Q: What is the starting design, and how does it sit on its target?

A: It is a 120-residue nanobody against a DUF2584 family protein from Bacillota. All the structures and binding outcomes here come from computation, and none is a measurement.

Q: Here is the target: MGMIIEFNWFMVVANENKILEEQENLFYTIKSEKRIYPIGFQIPLIVKEQGCIGMIKVLKTVINEKETRIYFNKTESFDMKSAVATHYYERYLDFKKREKEINP

And the starting nanobody, numbered sequentially rather than by an antibody scheme: DVQLVESGGGLVQAGGSLGLSCAASGTISRTKKYGWYRQAPGKQREMVATSNVMGTITYADSAKGRFTISRDNAKNTVYLQMNSLKPEDTAVYYCNYAVYYEKGGTRDYWGQGTQVTVSS

Structure prediction before any mutation:
């Protein structure tokens, strides 16, 4: 039978120190569980409790027993106070609110 | 390890300008976040300008419109251009690099500081 896979449409990090640079213009972050991201799409980069700091494009993921490594480019940087950054952060908060209502 | 050396401080009259530089030596292998901080006598160190991991710059309200941070990656040097200086800007100015590691954590590197004195 088919497997249901839900994509993560936001890259969310607890702190910007989770964003690492492999080489110039190639960044990655590490998640402790299996995570699936839409490859080739621009998605918002969210710093928890702070805001949206830009857009990234996910290039590939490497999944093993212990972690998922997500490699990406930066596509756009935002001032967190800008209208576009505020918009994406509010969409993220709406998603989290809806998720909590379903899975309290 | 990384060593940071600030330069460009000195005595300047109110309304004047100074350019600070911060040269980094050694190997910086991971994501770098850079900034300038200052500490006036009897006060806590405060942020003047800092980058985030995406390269967006945040300025303290006291610095907006007067100060500009920039970086030359080829020279591993960060600059702070300070214009329209006021006596309130008198402080020791420190540059900072923050290096991020895979297992979490941040290593902060600080320079020795450079004195900026603005006379009225």
């Amino acid at each position: 039978m088919g497997m249901i896979i839900e994509f993560n449409w936001f890259m969310v990090v607890a702190n910007e120190n989770k964003i690492l640079e492999e080489q110039e213009n190639l960044f990655y972050t590490i998640k402790s569980e299996k995570r699936i991201y839409p490859i080739g799409f621009q998605i918002p980069l969210i710093v928890k409790e702070q805001g949206c700091i830009g857009m990234i494009k996910v290039l590939k993921t490497v999944i093993n027993e212990k972690e998922t490594r997500i490699y990406f480019n930066k596509t756009e940087s935002f001032d967190m106070k800008s209208a576009v950054a505020t918009h994406y952060y509010e969409r993220y908060l709406d998603f989290k609110k809806r998720e909590k209502e379903i899975n309290p | 390890d990384v060593q940071l050396v600030e330069s460009g401080g000195g005595l300047v009259q109110a309304g004047g300008s100074l350019g600070l530089s911060c040269a980094a030596s050694g190997t910086i292998s991971r994501t770098k976040k850079y900034g300038w901080y200052r500490q006036a006598p009897g006060k806590q160190r405060e942020m003047v300008a800092t980058s985030n991991v995406m390269g967006t710059i945040t300025y303290a309200d006291s610095a907006k419109g007067r100060f500009t941070i920039s970086r030359d990656n080829a020279k591993n040097t960060v600059y702070l251009q300070m214009n329209s200086l006021k006596p309130e800007d008198t402080a020791v100015y420190y540059c900072n690099y923050a290096v991020y590691y895979e297992k979490g954590g941040t290593r902060d590197y600080w320079g020795q500081g450079t004195q900026v004195t603005v006379s009225s």

Which residues meet?

A: In the binder's CDR1, Lys33 forms a salt bridge with target Glu16. In CDR2, Val53 lies against target Glu16 and Ile19, and Met54 against Leu45, Ile53, Gly54 and Lys74. In CDR3, Tyr100 rests on target Glu16 and Asn17, and Thr106 hydrogen-bonds to Asn17. Binder Glu102 touches target Leu20 and Ile30, hydrogen-bonds to Tyr28 and pairs with Arg69.

Q: With that as the parent, would you keep N52H+Y101W or drop it?

A: Drop it; predicted binding suffers badly. Binder Asn52 only grazes target Glu16 and Ile53, whereas His52 presses against Glu16 and hydrogen-bonds to Asn17. Binder Trp101 loses tyrosine's faint contact with target Leu20. The pose shifts, breaking CDR2 hydrogen bonds to target Glu16 and Ser77, perhaps to accommodate the added bulk.

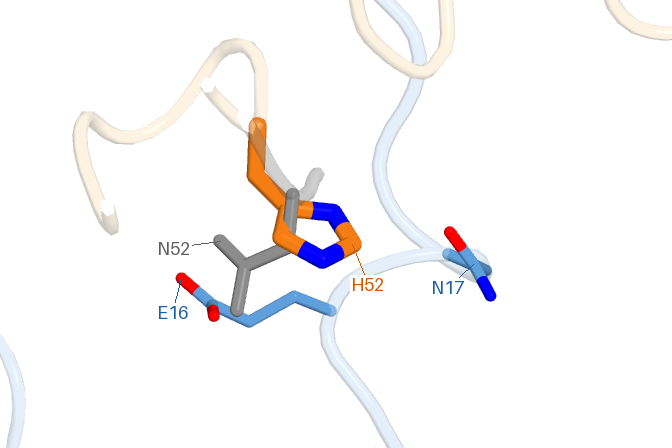
N52H near target Glu16 and Asn17, with the old binder overlaid on the new pose, the old side chain gray, the new orange and target residues blue. Each close-up shows one of several predicted models, with close polar atoms joined by dashes; only those that persist from model to model count as bonds in the text.

Q: True or false: I28L+R107D makes the nanobody a weaker binder.

A: False; its predicted binding barely shifts. Neither position touches the target steadily, before or after, which may be why even a charge reversal passes. The parent stays.

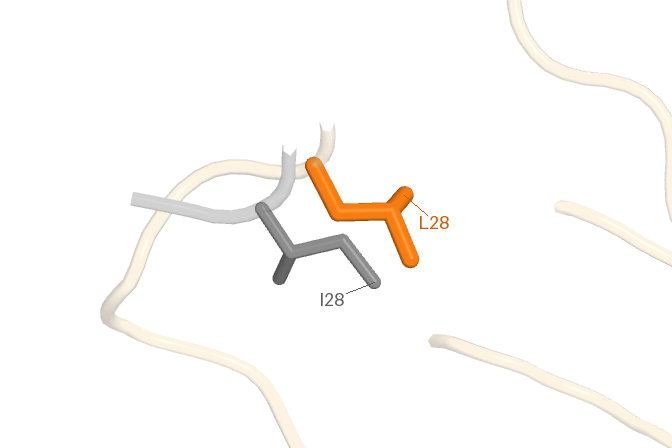
I28L, with no target residue close enough to draw.

Q: Is Y100K+E102M likely to strengthen binding?

A: No, it probably weakens it greatly, and no reliable pose emerges. The binder gives up the Tyr100 ring against target Glu16 and Asn17. Methionine also cannot reproduce Glu102's salt bridge to target Arg69. Either loss could be responsible.

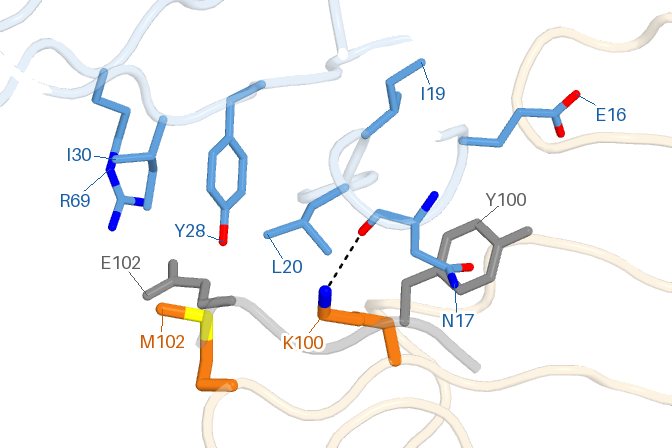
Y100K+E102M, with target Glu16, Asn17, Leu20, Tyr28 and Arg69.

Q: Does T31S+M54F do anything to binding at all?

A: Yes, it strengthens predicted binding, and this design becomes the parent. Binder Phe54 keeps methionine's neighbors and also reaches target Phe27, Ile56 and Phe72, while its backbone hydrogen bond moves from Ser77 to Lys74. A rigid aromatic ring plausibly fills this hydrophobic pocket better. Binder Ser31 loses threonine's light touch on target Glu21, and Lys32 gains a salt bridge to target Glu24, so the ring's share is uncertain.

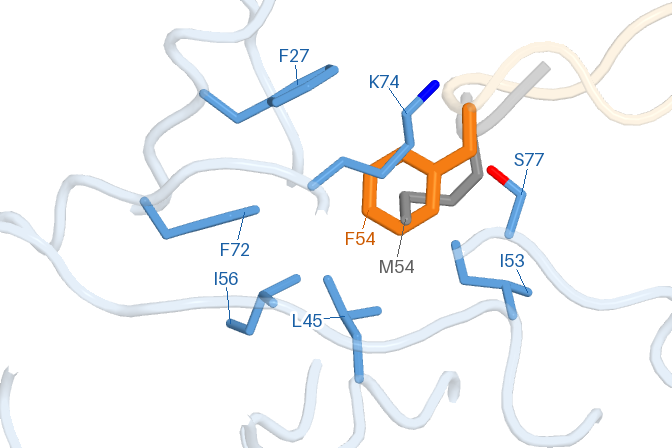
M54F among target Phe27, Leu45, Ile53, Ile56, Phe72 and Lys74.

Q: Would you keep F54S+E102F or drop it?

A: Drop it; modelled binding falls sharply, with no dependable pose. Serine is small and polar, a poor filler for the pocket that binder Phe54 occupies. Phenylalanine at 102 cannot make glutamate's polar bonds to target Tyr28 and Arg69.

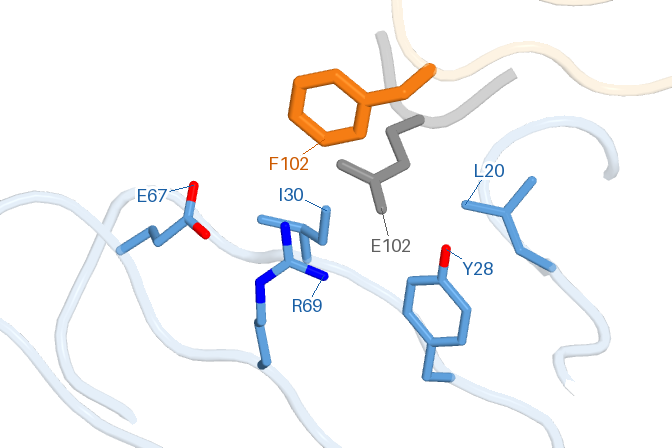
E102F overlaid on the parent's pose, near target Leu20, Tyr28, Ile30 and Arg69.

Q: True or false: K32R+F54M weakens binding.

A: True, it is predicted to be weaker, so the parent stays. Binder Met54 no longer reaches target Phe27, Ile56 or Phe72. Binder Arg32, though still positive, loses lysine's salt bridges to target Glu21 and Glu24.

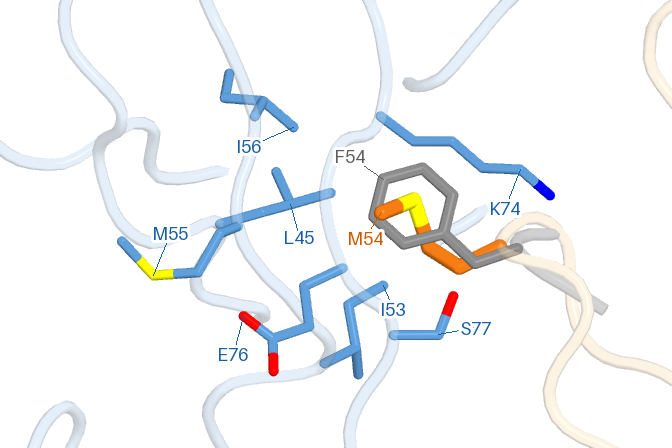
F54M beside target Leu45, Ile53, Ile56, Lys74 and Ser77.

Q: Is F54L+G105K likely to strengthen binding?

A: No, it is probably neutral, and the parent is unchanged. Binder Leu54 keeps target Phe27, Leu45, Ile53 and Lys74 but misses Gly54, Ile56 and Phe72, so a branched hydrophobe may be enough here. Binder Lys105 loses glycine's slight contact with target Asn17. The binder's Lys32 salt bridges disappear, while its Ser31 gains a hydrogen bond to target Glu21.

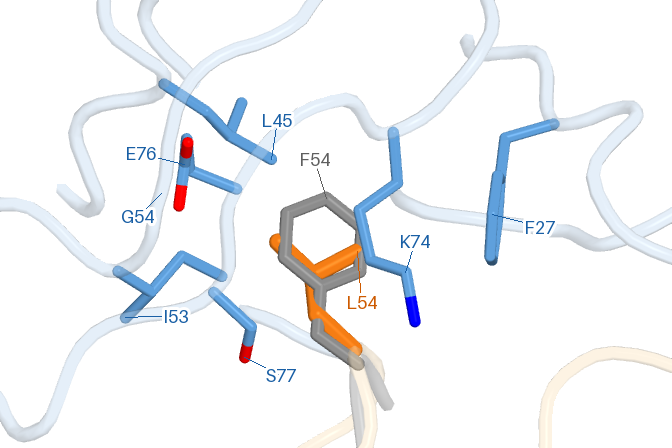
F54L with target Phe27, Leu45, Ile53 and Lys74.

Q: Does K33Q+N52D do anything to binding?

A: Yes, it greatly weakens predicted binding and leaves the pose unresolved. In the parent, binder Lys33 and Asn52 only brush target Glu16. Removing a positive charge and adding a negative one beside that glutamate could still create repulsion.

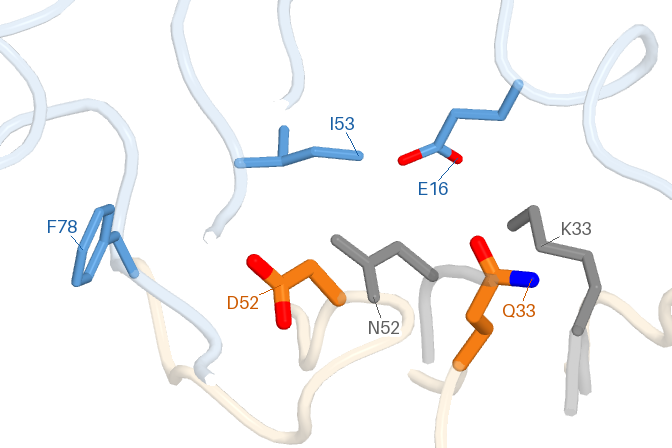
K33Q+N52D near target Glu16, Ile53 and Phe78.

Q: Keep or drop F54S+T106P?

A: Drop it; computed binding is far poorer, and the binder finds no convincing placement. Serine again takes the ring out of the target's pocket. Proline lacks the hydroxyl and backbone NH of binder Thr106, which hydrogen-bonds to target Asn17, and it may also constrain CDR3.

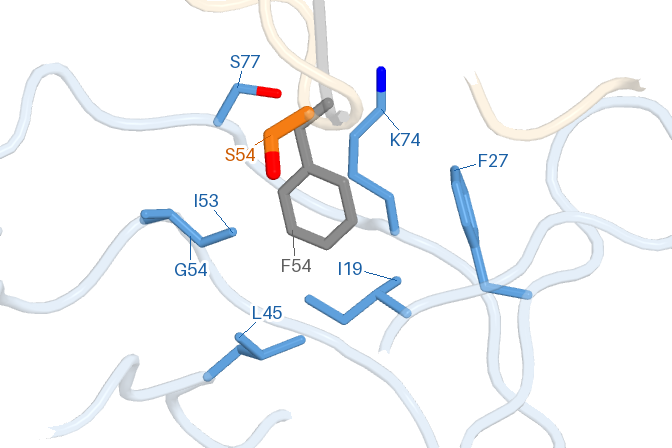
F54S overlaid on the parent's pose, with target Phe27, Leu45, Ile53 and Lys74.

Q: True or false: Y100F+T106L makes a weaker binder.

A: True, the prediction is weaker, and it is set aside. Binder Phe100 stays on target Asn17 but trades Glu16 for Leu20, which binder Glu102 stops touching. Binder Leu106 leans on Asn17 without threonine's hydrogen bond. Both substitutions remove a hydroxyl beside a polar stretch of target, and a new bond from binder Lys33 to Asn17 apparently does not compensate.

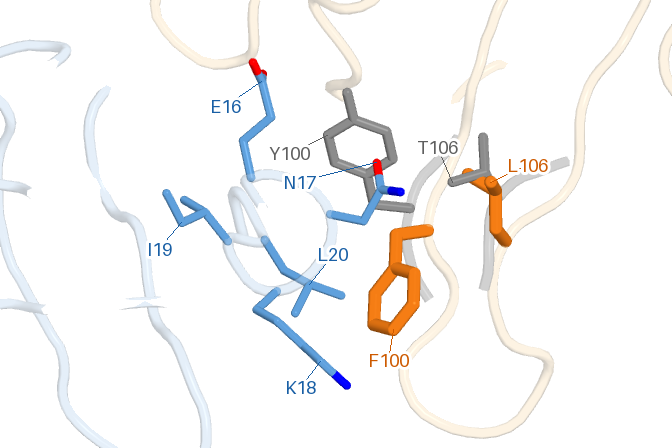
Y100F+T106L beside target Glu16, Asn17 and Leu20.

Q: Is N52D+F54Y likely to strengthen binding?

A: No, it probably weakens it severely; the pose cannot be trusted. Binder Asp52 again puts an acid near target Glu16, while Tyr54 would bring a hydroxyl into a largely nonpolar pocket. Since Asp52 also appears in another much weaker design, tyrosine cannot be judged separately.

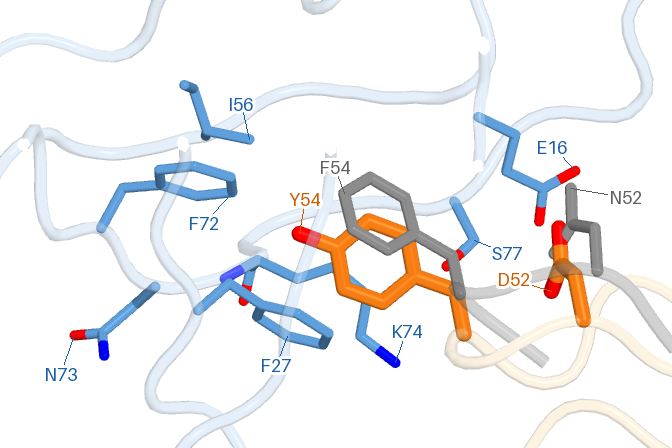
N52D+F54Y overlaid on the parent's pose, with target Glu16, Phe27, Ile56 and Phe72.

Q: Does F54S+Y100L affect binding at all?

A: Yes, predicted binding drops steeply, again without a settled pose. The binder loses both the ring in the pocket and the ring against target Glu16 and Asn17. Ser54 has now fared badly with three different partners, which suggests that it is itself harmful.

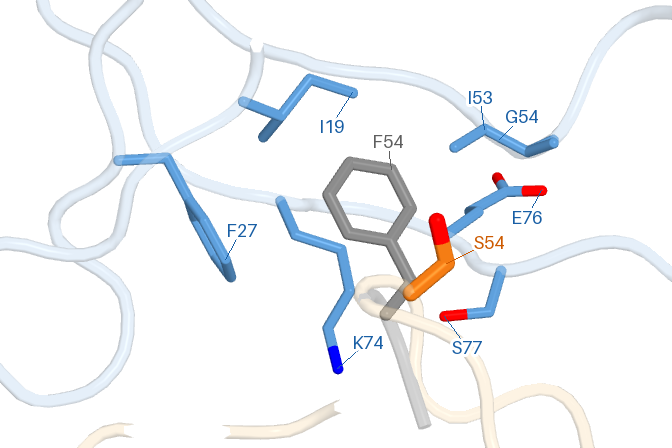
F54S overlaid on the parent's pose, near target Ile19, Phe27, Ile53 and Lys74.

Q: Would you keep R30F+G105Q or drop it?

A: Either way; predicted binding hardly moves, so the parent stands. Binder Phe30 loses arginine's glancing contact with target Glu21, and Gln105 skims target Leu20 where glycine skimmed Asn17. The pose shifts, and new hydrogen bonds from binder Asn52 to target Ser77 and Phe78 may offset the lost salt bridge from binder Lys32 to Glu24.

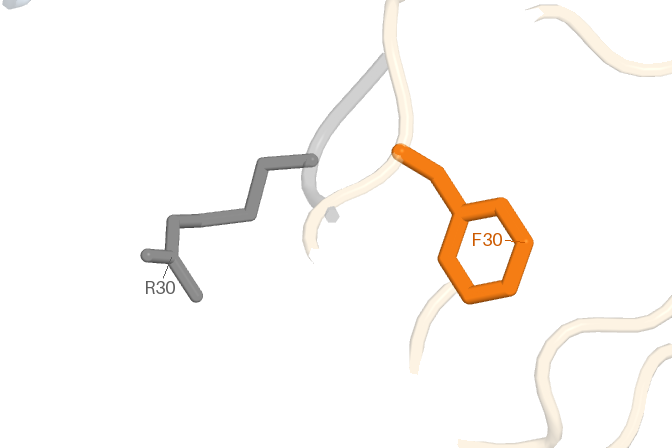
R30F, with the old binder overlaid on the new pose and no target residue close enough to draw.

Q: True or false: N52S+D108N makes it a weaker binder.

A: False, it is predicted to bind more strongly and becomes the parent. Binder Ser52 hydrogen-bonds to target Glu16, which asparagine scarcely touched; a small, neutral donor seems to suit this spot. Position 108 has no steady contact before or after, though losing its negative charge could help near an acidic surface. Binder Arg30 now pairs with target Glu21, while the Lys32 salt bridges and Val53's hydrogen bond to Glu16 go.

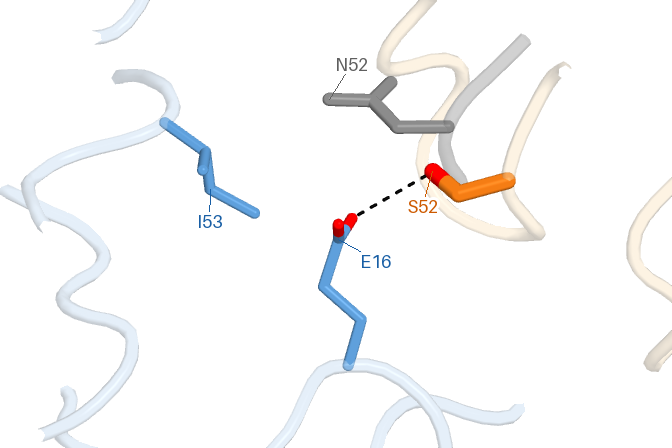
N52S beside target Glu16 and Ile53.

Q: Is S29P+I57L likely to strengthen binding?

A: No, it is probably neutral, and neither substitution is carried forward. Both positions remain out of steady contact. Binder Arg30 loses its salt bridge to target Glu21 at no evident cost.

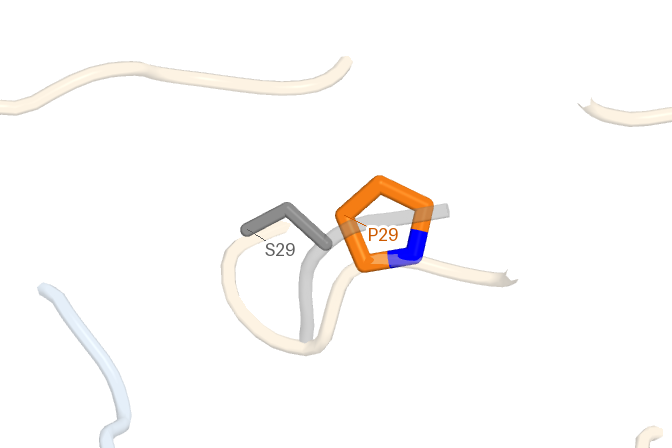
S29P, with no target residue within drawing range.

Q: Does V99A+R107D do anything to binding?

A: Not really; it is predicted to be neutral, and the parent remains. Old and new side chains alike have no lasting contact with the target, although binder Arg30 slips off target Glu24.

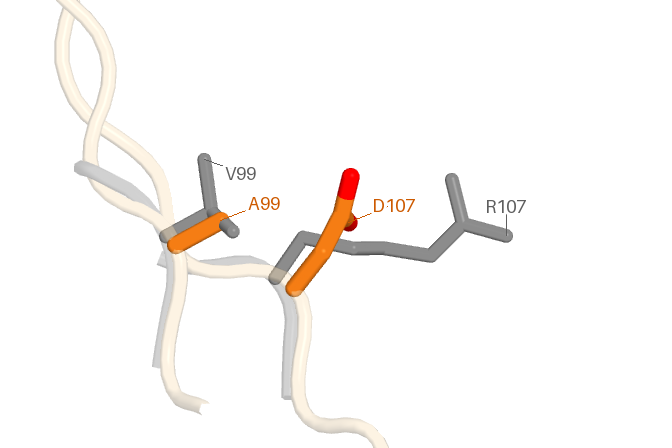
V99A+R107D, with no target residue near enough to show.

Q: Keep or drop I57L+Y100F?

A: Either way; expected binding is about level, so the parent holds. Binder residue 57 stays off the target, and Phe100 keeps target Asn17 while adding Glu16. Binder Lys33 pairs with Glu16 as Ser52 lets go. The tyrosine hydroxyl looks dispensable here, hinting that T106L is the costlier half of Y100F+T106L, though the parents differ.

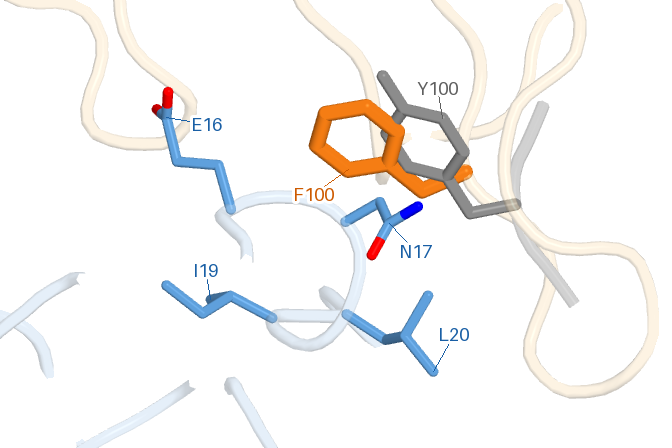
Y100F with target Glu16, Asn17, Ile19 and Leu20.

Q: True or false: F54M+R107D weakens binding.

A: True, modelled binding is weaker. Binder Met54 touches target Phe27 and Phe72 but loses phenylalanine's contacts with Ile53, Gly54 and Ile56. Binder Asp107 has no steady contact, and Arg30 loses its salt bridge to target Glu21. Because R107D appears in two neutral designs, methionine is the likelier cause, perhaps through its flexibility.

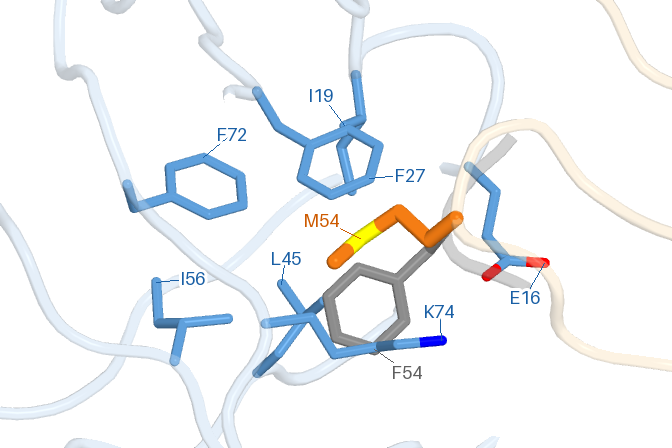
F54M among target Ile19, Phe27, Leu45, Ile56, Phe72 and Lys74.

Q: Which design comes out best overall?

A: The one carrying T31S+N52S+M54F+D108N. It is predicted to bind better than the start, with moderate confidence in its interface.

Its sequence is: DVQLVESGGGLVQAGGSLGLSCAASGTISRSKKYGWYRQAPGKQREMVATSSVFGTITYADSAKGRFTISRDNAKNTVYLQMNSLKPEDTAVYYCNYAVYYEKGGTRNYWGQGTQVTVSS

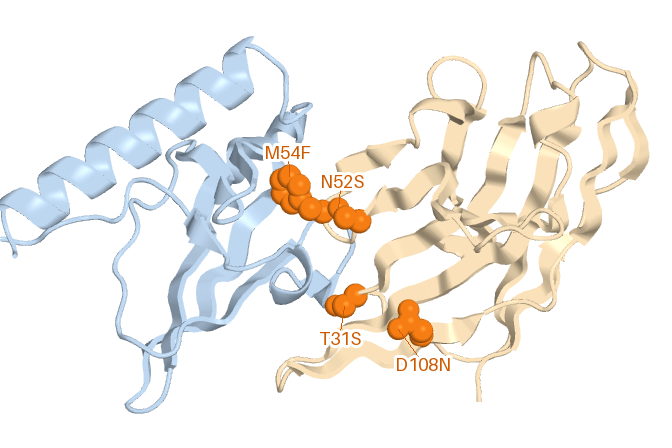
The whole final complex, with the target pale blue, the binder pale orange and side chains that differ from the start as orange spheres.

Q: What does this target want from a binder?

A: The predictions favor a substantial hydrophobic side chain at binder position 54, in the pocket around target Leu45, Ile53, Ile56 and Phe72. Phenylalanine is preferred and leucine looks comparable, while designs with methionine do worse and those with serine far worse. At binder position 52, they favor a small, neutral hydrogen-bond donor facing target Glu16; designs with aspartate or histidine there fare very poorly.

In CDR3, they favor keeping an aromatic ring at 100 against target Asn17, glutamate at 102 for target Tyr28 and Arg69, and probably threonine at 106. The binder's CDR1 salt bridges seem exchangeable, and positions 28, 29, 57, 99, 105 and 107 tolerate the substitutions tried. Since substitutions always come in pairs, these preferences are inferences, but the things to avoid appear to be emptying the pocket, putting an acid beside target Glu16 and removing Arg69's charged partner.